The antibody covered a largely helical surface of a bacterial HigA2-like helix-turn-helix domain-containing protein. Methionines and other nonpolar side chains lay across it, along with charged residues and neighboring loops. All the structures and outcomes here were computed, and none came from an experiment.

Target sequence: MSNIIQVTESNGNVFKDIGFSREQSNKLATKSYLMMQIESLIKKKGMTHDQASKLMGVSRPCVSDVMRGRIDKFTIGALVDMLTKAGLRI

Starting antibody Fv: VH: QVQLVQSGAEVKKPGASVKVSCKVSGYDFSLLGVHWVRQAPGKGLEWMGGFFVILDTPIYAQKFQGRVTMTEDTSTDTAYMELSSLRSEDTAVYYCATIKLRIGDHPLEDPWGRGTLVTVSS VL: QSALTQPPSASGSPGQSVTISCTGTSSDIGDGDFVSWYQQHPGKAPKLMIYEVSKRPSGVPDRFSGSKSGNTASLTVSGLQAEDEADYYCSSSASVWSDRVFGTGTKVTVL

Here is the predicted structure of the unmutated complex.
Amino acid sequence: MSNIIQVTESNGNVFKDIGFSREQSNKLATKSYLMMQIESLIKKKGMTHDQASKLMGVSRPCVSDVMRGRIDKFTIGALVDMLTKAGLRI
Amino acid sequence: QVQLVQSGAEVKKPGASVKVSCKVSGYDFSLLGVHWVRQAPGKGLEWMGGFFVILDTPIYAQKFQGRVTMTEDTSTDTAYMELSSLRSEDTAVYYCATIKLRIGDHPLEDPWGRGTLVTVSS
Amino acid sequence: QSALTQPPSASGSPGQSVTISCTGTSSDIGDGDFVSWYQQHPGKAPKLMIYEVSKRPSGVPDRFSGSKSGNTASLTVSGLQAEDEADYYCSSSASVWSDRVFGTGTKVTVL
């Protein structure tokens, strides 16, 4: 499904700098990708945050948190659910 | 405490290309990527685009689409901006700056490089 | 695409307040857009003073405040000090992944 960026262990990698394991780093990249897809959909369709929240079955603050990049507020499952409700095939 | 160290000033002729580097040093668990902003002498700030390190993906301002390439070398933690087909109006200071994710409730810190002067003249 | 509109200059005496406007279209400064403010001294890189309309980075004193109403954002610098003399730029974006639009800049002079 996801064409997730392969995070290699190398010097100066941002994931190594914050002490994340390889698994945690893959989750972070996957979440960021999904959040970017939600943002792209909202922009492409010209939706307000209210319209997007209604379409995706979430609160308006939740949409704002996506746009802010509040990656700690979401699970991968929640982000997939938001995209699925918007009609995006995962 | 991320620091951005940029390459030195460059003088180029019209039609050439320039590649500006931006080395990222220090610890930052929220770093998403780097974006590039230029400023012509006596003029304002102009966003050129960015590179999302965590996603290995660029985004370019429409004005520069087709002339700009933004990359990163993760082995050296260095971001690059290359601008081709240079014209005299491309004379500017080129800045790199961080793009950050929000993790927790910490205040945002958004460091910038010191800038790289690129002069395009015959 | 087009720059956000700022007044070219503003001035005040030490201890007074200066307010700088930043106006865009509804697509540039709309309901969901985030506004930042940058301070730039001559020969220096810009420094972030305000993000997400009204929040301050660590180390920025609370005499710098931001707000947004309609399609206009505002920066107020109260208790003006000599070091506040600089150029100030607003910027807007819809998200951390989207393009940025900068304002035209305002030169603040402390009299």

Residues are numbered sequentially along each chain, not by an antibody scheme. Those marked heavy-chain or light-chain belong to the antibody, and all others to the target.

The first mutant had glycine in place of heavy-chain Ser30, aspartate in place of light-chain Gly32 and leucine in place of light-chain Val96. It was predicted to bind worse than the start. Light-chain Val96, in CDR-L3, had rested against Arg68 and shared a backbone hydrogen bond with Met67, while the other two positions only grazed Ile18 and His49. The mutant could not be placed reliably on the target, so its new contacts were unknown.

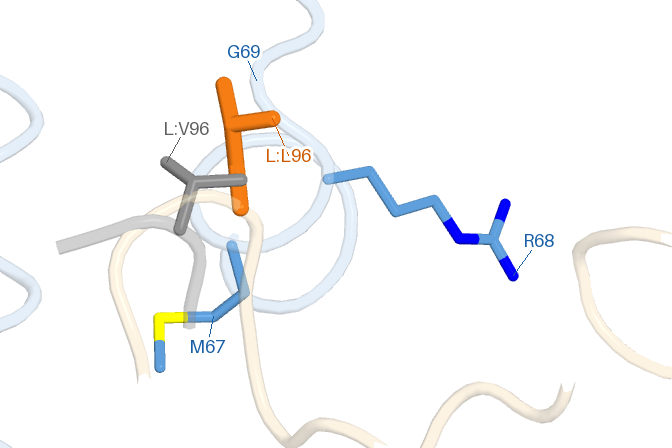
Leucine in place of light-chain Val96 near Met67, Arg68 and Gly69, with the old side chain gray, the new one orange and target residues blue. Only one of the repeated predictions is pictured each time, with dashes for its possible hydrogen bonds; only those that persist from model to model count as bonds in the text.

With just glycine in place of heavy-chain Ser30 and leucine in place of light-chain Val96, the next mutant was also inferior by the score. Its position was again uncertain, so the aspartate was not needed for the loss. Leucine branches farther from the backbone than valine and may have fitted poorly beside Arg68, though the glycine remained a suspect too.

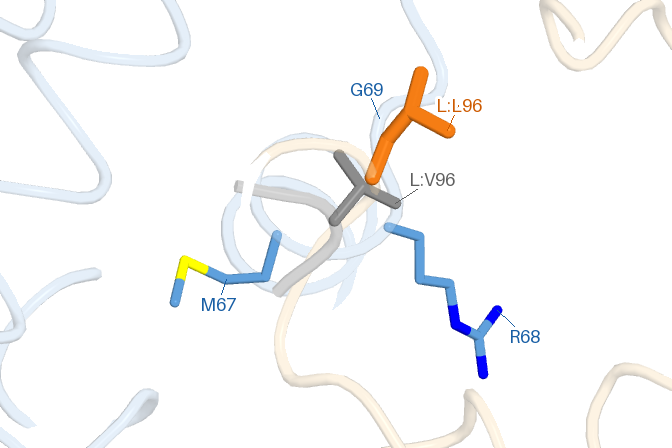
Leucine in place of light-chain Val96 beside Met67, Arg68 and Gly69.

Combining those same two substitutions with arginine in place of heavy-chain Lys100 gave a predicted loss against the start. That CDR-H3 lysine had made no lasting target contact, and exchanging one positive side chain for another did not restore a dependable binding position.

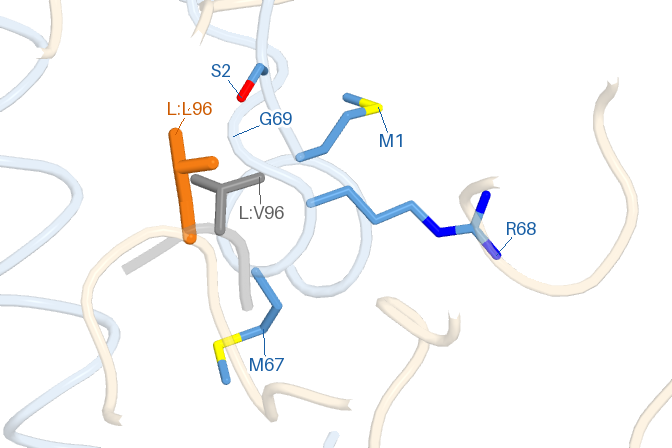
Leucine in place of light-chain Val96, shown with Met1, Ser2, Met67, Arg68 and Gly69.

Phenylalanine in place of heavy-chain Tyr27, with tyrosine in place of light-chain Trp97, was predicted to weaken binding. The original CDR-H1 tyrosine had leaned on Ile18, and the CDR-L3 tryptophan had spread over Met35, Met36, Glu39, Val66 and Gly69. No trustworthy complex emerged, but a single ring would plausibly cover less of that methionine-rich patch than tryptophan's two.

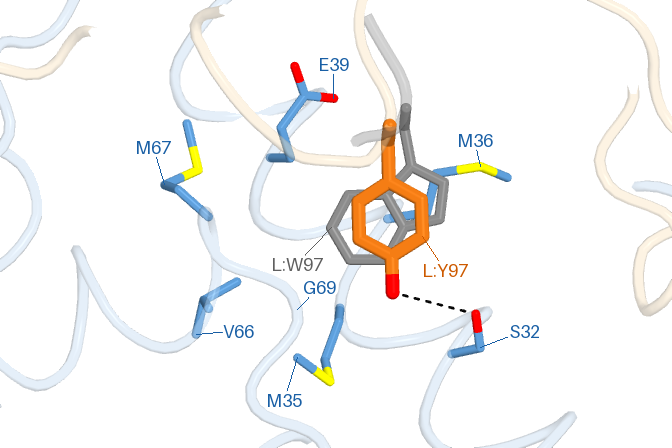
Tyrosine in place of light-chain Trp97 near Met35, Met36, Glu39 and Val66.

Another mutant carried glycine in place of heavy-chain Ser30, aspartate in place of light-chain Gly32 and lysine in place of light-chain Ala94. It was expected to be a stronger binder and became the best design so far. Where glycine had only brushed His49, the CDR-L1 aspartate packed against it, hydrogen-bonded to its backbone and formed a salt bridge with Arg60. The new lysine, like the alanine, hardly reached Met67, and heavy-chain Gly30 held no contact. Two salt bridges disappeared, from light-chain Asp31 to Arg60 and from light-chain Asp99 to Lys43.

The aspartate offered the likeliest explanation, since its carboxylate suited both a backbone donor and an arginine, but it was not tested alone. The presence of heavy-chain Gly30 here also shifted suspicion for the first three losses toward light-chain Leu96.

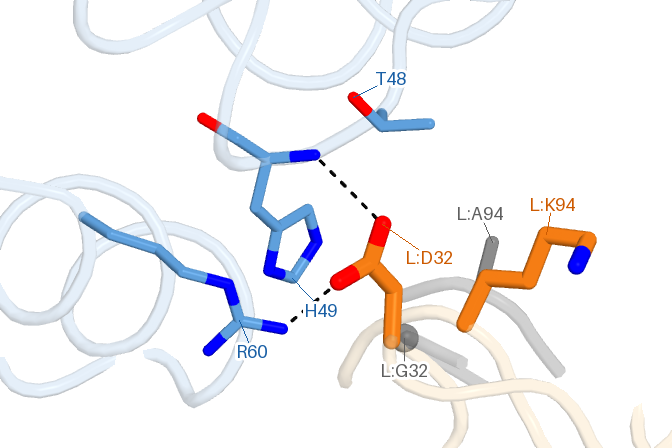
Aspartate in place of light-chain Gly32 and lysine in place of light-chain Ala94, with Thr48, His49 and Arg60.

Glutamate in place of light-chain Lys55 and isoleucine in place of light-chain Trp97 brought a large predicted loss against this new design. The CDR-L2 lysine had sat near the equally positive Arg68, so reversing its charge might have eased repulsion. Isoleucine, however, lacked the broad face that tryptophan had laid on Met35, Met36 and their neighbors. With no reliable placement, neither effect could be checked.

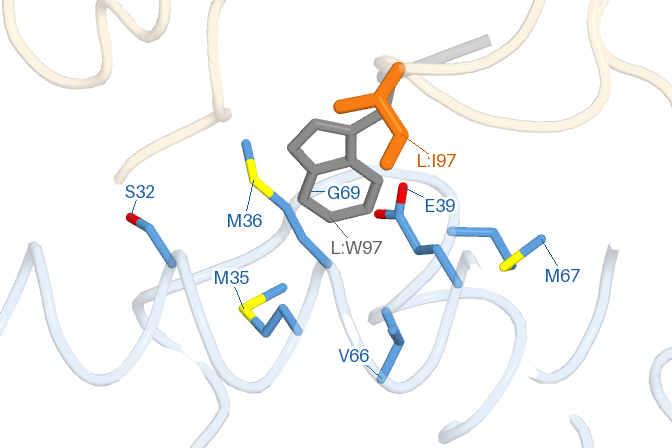
Isoleucine in place of light-chain Trp97 near Met35, Met36, Glu39 and Met67.

A mutant with leucine in place of heavy-chain Gly30, arginine in place of heavy-chain Leu31 and valine in place of light-chain Ser95 was predicted to bind far worse. The serine, in CDR-L3, had hydrogen-bonded to Glu39 and nestled against Met67, and valine had no hydroxyl to offer. The heavy-chain substitutions added bulk and charge to CDR-H1, where the old leucine had skimmed Phe15. Any of these might have contributed, as the complex was too uncertain to interpret.

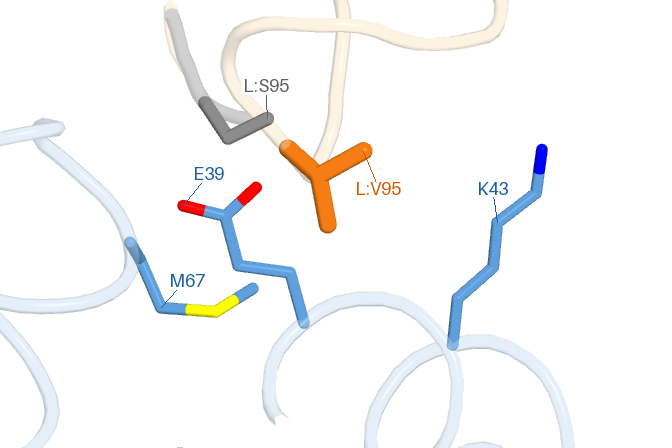
Valine in place of light-chain Ser95 near Glu39, Lys43 and Met67.

Asparagine in place of heavy-chain Phe29, together with tyrosine in place of light-chain Phe34, was far inferior by the score. The heavy-chain ring had packed against Phe20, and the light-chain ring against Met67 and Arg68. Both substitutions brought polar groups to those contacts, which may explain why no convincing arrangement was found.

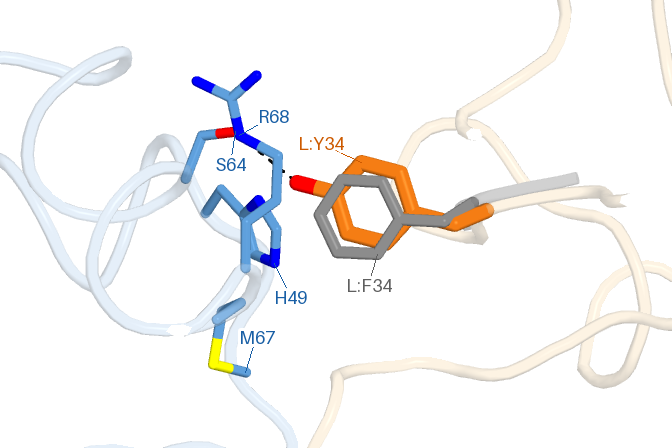
Tyrosine in place of light-chain Phe34 among His49, Ser64, Met67 and Arg68.

Isoleucine in place of heavy-chain Thr57 and phenylalanine in place of light-chain Trp97 were predicted to weaken binding greatly. The CDR-H2 threonine had no regular target partner, which pointed toward the tryptophan. The new contacts were unresolved, but the result suggested that an aromatic ring alone was not enough over Met35 and Met36.

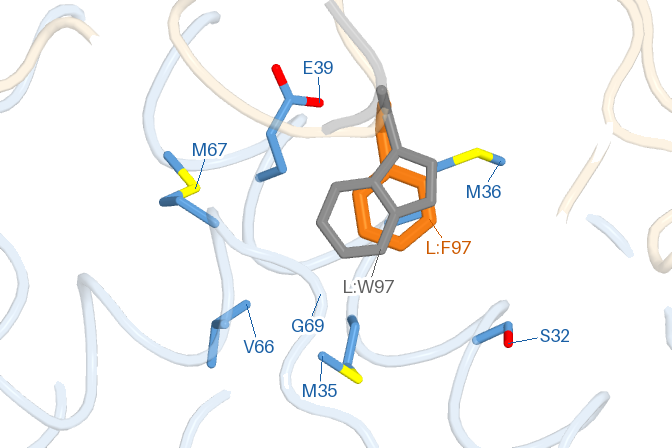
Phenylalanine in place of light-chain Trp97 near Met35, Met36, Glu39 and Val66.

Pairing threonine in place of heavy-chain Val53 with tyrosine in place of light-chain Glu52 gave what was expected to be a much weaker binder. The valine had made no consistent contact, whereas the CDR-L2 glutamate had packed against Arg68 and formed a salt bridge with it. Losing that opposite charge was the likelier cause, although the mutant had no dependable pose to confirm it.

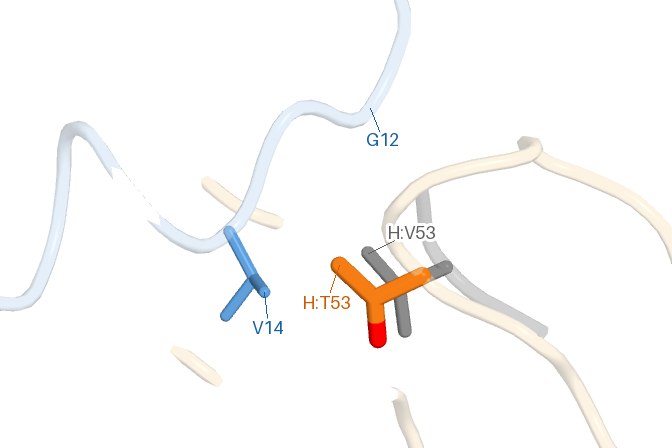
Threonine in place of heavy-chain Val53, overlaid on the earlier design's pose near Gly12 and Val14.

Tyrosine in place of heavy-chain Arg102, with isoleucine in place of light-chain Val96, produced a steep predicted loss. The CDR-H3 arginine had lain along Gly69 and Arg70, its backbone hydrogen-bonded to those of Gly69 and Ile71. Tyrosine removed a positive charge near Arg70, but its ring may have disturbed that pairing. Isoleucine, like leucine earlier, enlarged the side chain next to Arg68. Where this mutant would sit remained unclear.

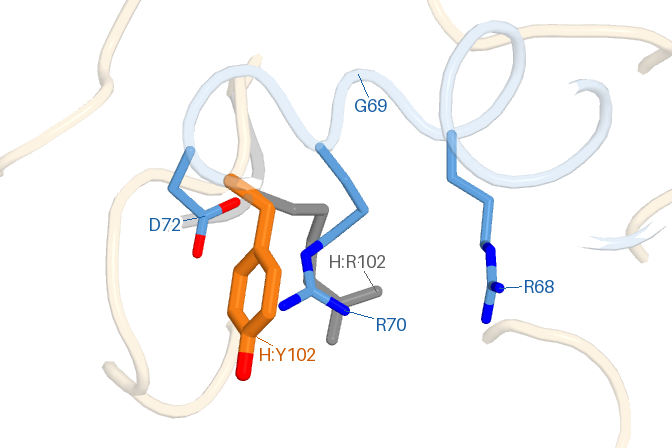
Tyrosine in place of heavy-chain Arg102 beside Arg68, Gly69, Arg70 and Asp72.

Arginine in place of heavy-chain Lys100 and alanine in place of light-chain Ser93 were predicted to strengthen binding, and both were carried forward in the best design so far. Neither position held a steady target contact before or after, so the contacts did not explain the gain. An indirect effect on the CDR-H3 and CDR-L3 loops was possible.

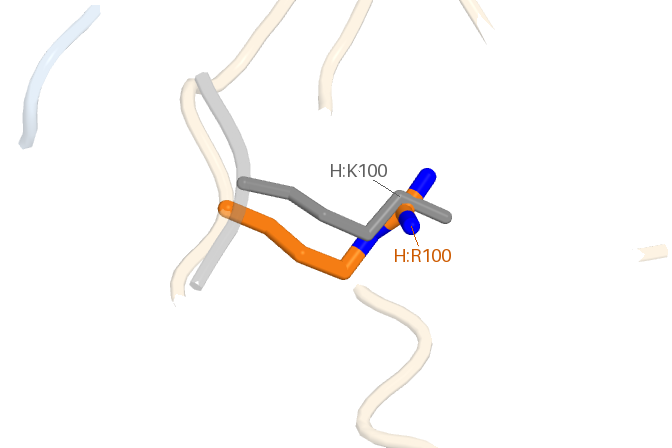
Arginine in place of heavy-chain Lys100, with no target residue close enough to draw.

The next mutant had methionine in place of heavy-chain Leu31, glutamine in place of heavy-chain Leu101 and histidine in place of light-chain Asp32. It was predicted to bind much worse. Histidine gave up the negative charge that had engaged Arg60, and glutamine put a polar group where leucine had met the nonpolar Ile71. The methionine altered only a faint contact with Phe15. No firm placement was available to separate these effects.

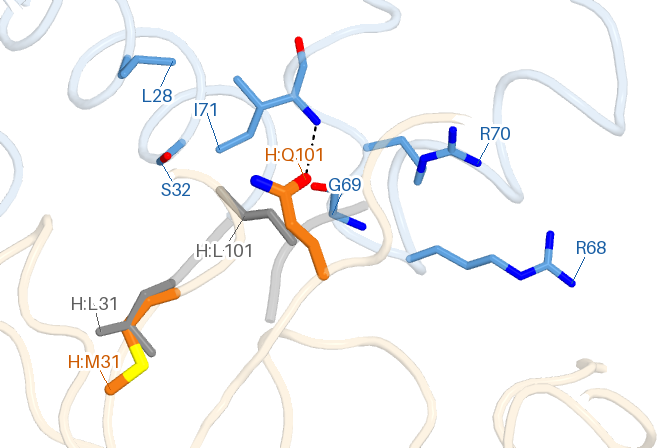
Glutamine in place of heavy-chain Leu101 and methionine in place of heavy-chain Leu31, with Leu28, Gly69, Arg70 and Ile71.

Asparagine in place of light-chain Ser95 and tyrosine in place of light-chain Trp97 also scored as far inferior. These neighbors had together covered Met35, Met36, Glu39 and Met67. Asparagine could still donate a hydrogen bond but needed more room, while tyrosine offered less surface than tryptophan. Either might have spoiled the fit, which could not be modelled with confidence.

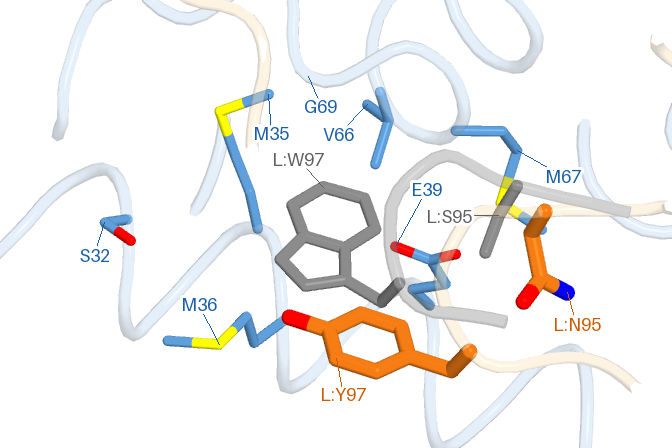
Tyrosine in place of light-chain Trp97 and asparagine in place of light-chain Ser95, near Met35, Met36, Glu39 and Met67.

With tryptophan in place of heavy-chain Phe29 and glutamine in place of heavy-chain Leu101, the mutant was expected to be a weaker binder. The phenylalanine had by then lost steady contact, whereas tryptophan reached Phe15, Phe20, Leu28, Ile71 and Asp72. Glutamine kept the leucine's contact with Ile71, hydrogen-bonded to its backbone and touched Gly69. However, heavy-chain Arg102 lost its backbone hydrogen bonds to Gly69 and Ile71, and heavy-chain Ile103 came away from Ile71. The new contacts apparently did not make up for that loosening of CDR-H3.

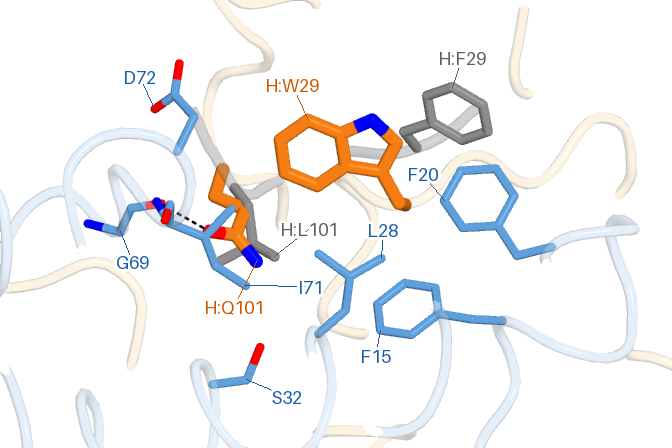
Glutamine in place of heavy-chain Leu101 and tryptophan in place of heavy-chain Phe29, among Phe15, Phe20, Leu28, Gly69 and Ile71.

Isoleucine in place of heavy-chain Gly33 and aspartate in place of heavy-chain Phe52 yielded a predicted gain, and both were kept. Neither original residue had held a target contact, and afterward only the aspartate grazed Met36. Elsewhere, light-chain Val96 gained a contact with Gly69 and light-chain Trp97 lost one with Met67. These small shifts did not clearly account for the result.

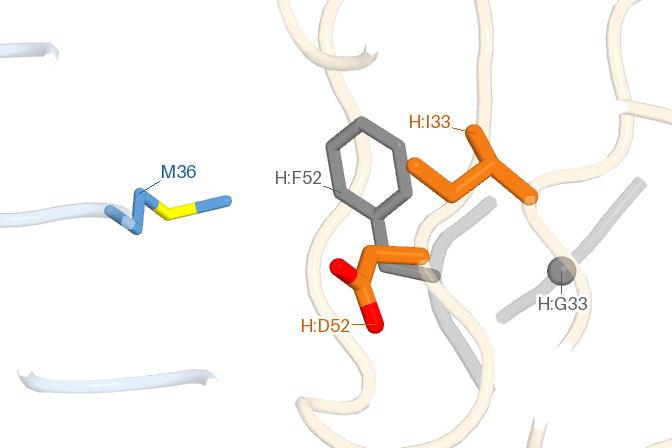
Aspartate in place of heavy-chain Phe52 and isoleucine in place of heavy-chain Gly33, with Met36.

That mutant was the best design overall, predicted to bind far better than the start, with a moderately confident interface. It carried heavy-chain Gly30, Ile33, Asp52 and Arg100, and light-chain Asp32, Ala93 and Lys94.

Final sequence: VH: QVQLVQSGAEVKKPGASVKVSCKVSGYDFGLLIVHWVRQAPGKGLEWMGGFDVILDTPIYAQKFQGRVTMTEDTSTDTAYMELSSLRSEDTAVYYCATIRLRIGDHPLEDPWGRGTLVTVSS VL: QSALTQPPSASGSPGQSVTISCTGTSSDIGDDDFVSWYQQHPGKAPKLMIYEVSKRPSGVPDRFSGSKSGNTASLTVSGLQAEDEADYYCSSAKSVWSDRVFGTGTKVTVL

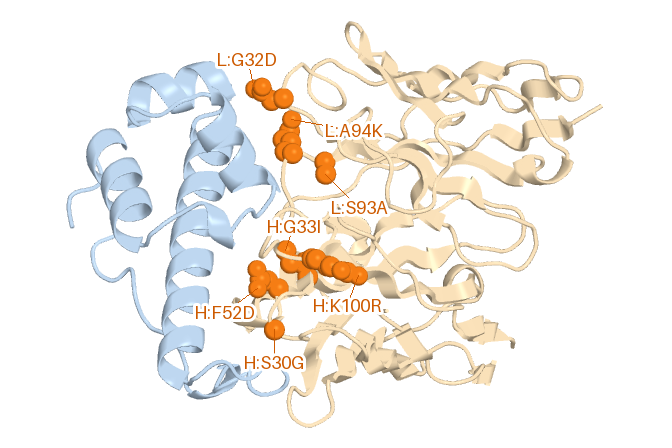
The whole final complex, with the target pale blue, the antibody pale orange and side chains that differ from the start as orange spheres.

Because substitutions always came in groups, what the predictions favored at any one position remained an inference. They pointed to a broad tryptophan at light-chain 97 over Met35 and Met36, a small hydroxyl at light-chain 95 for Glu39, and compact valine at light-chain 96 and phenylalanine at light-chain 34 against Met67 and Arg68. They also favored acidic side chains facing the target's arginines, with light-chain Asp32 at Arg60 and light-chain Glu52 at Arg68.

On the heavy chain, the favored designs kept Leu101, Arg102 and Ile103 along the target's Gly69 to Asp72, with backbone hydrogen bonds between the two. The untested heavy-chain Asp105 paired with Arg70, while heavy-chain Ile54 and Leu55, also untested, supplied nonpolar cover for Phe15, Leu28, Tyr33 and Met36. The predictions argued against shrinking the tryptophan, enlarging light-chain 95 or 96, removing the acids at light-chain 32 and 52, or adding contacts at the expense of the CDR-H3 backbone pairing.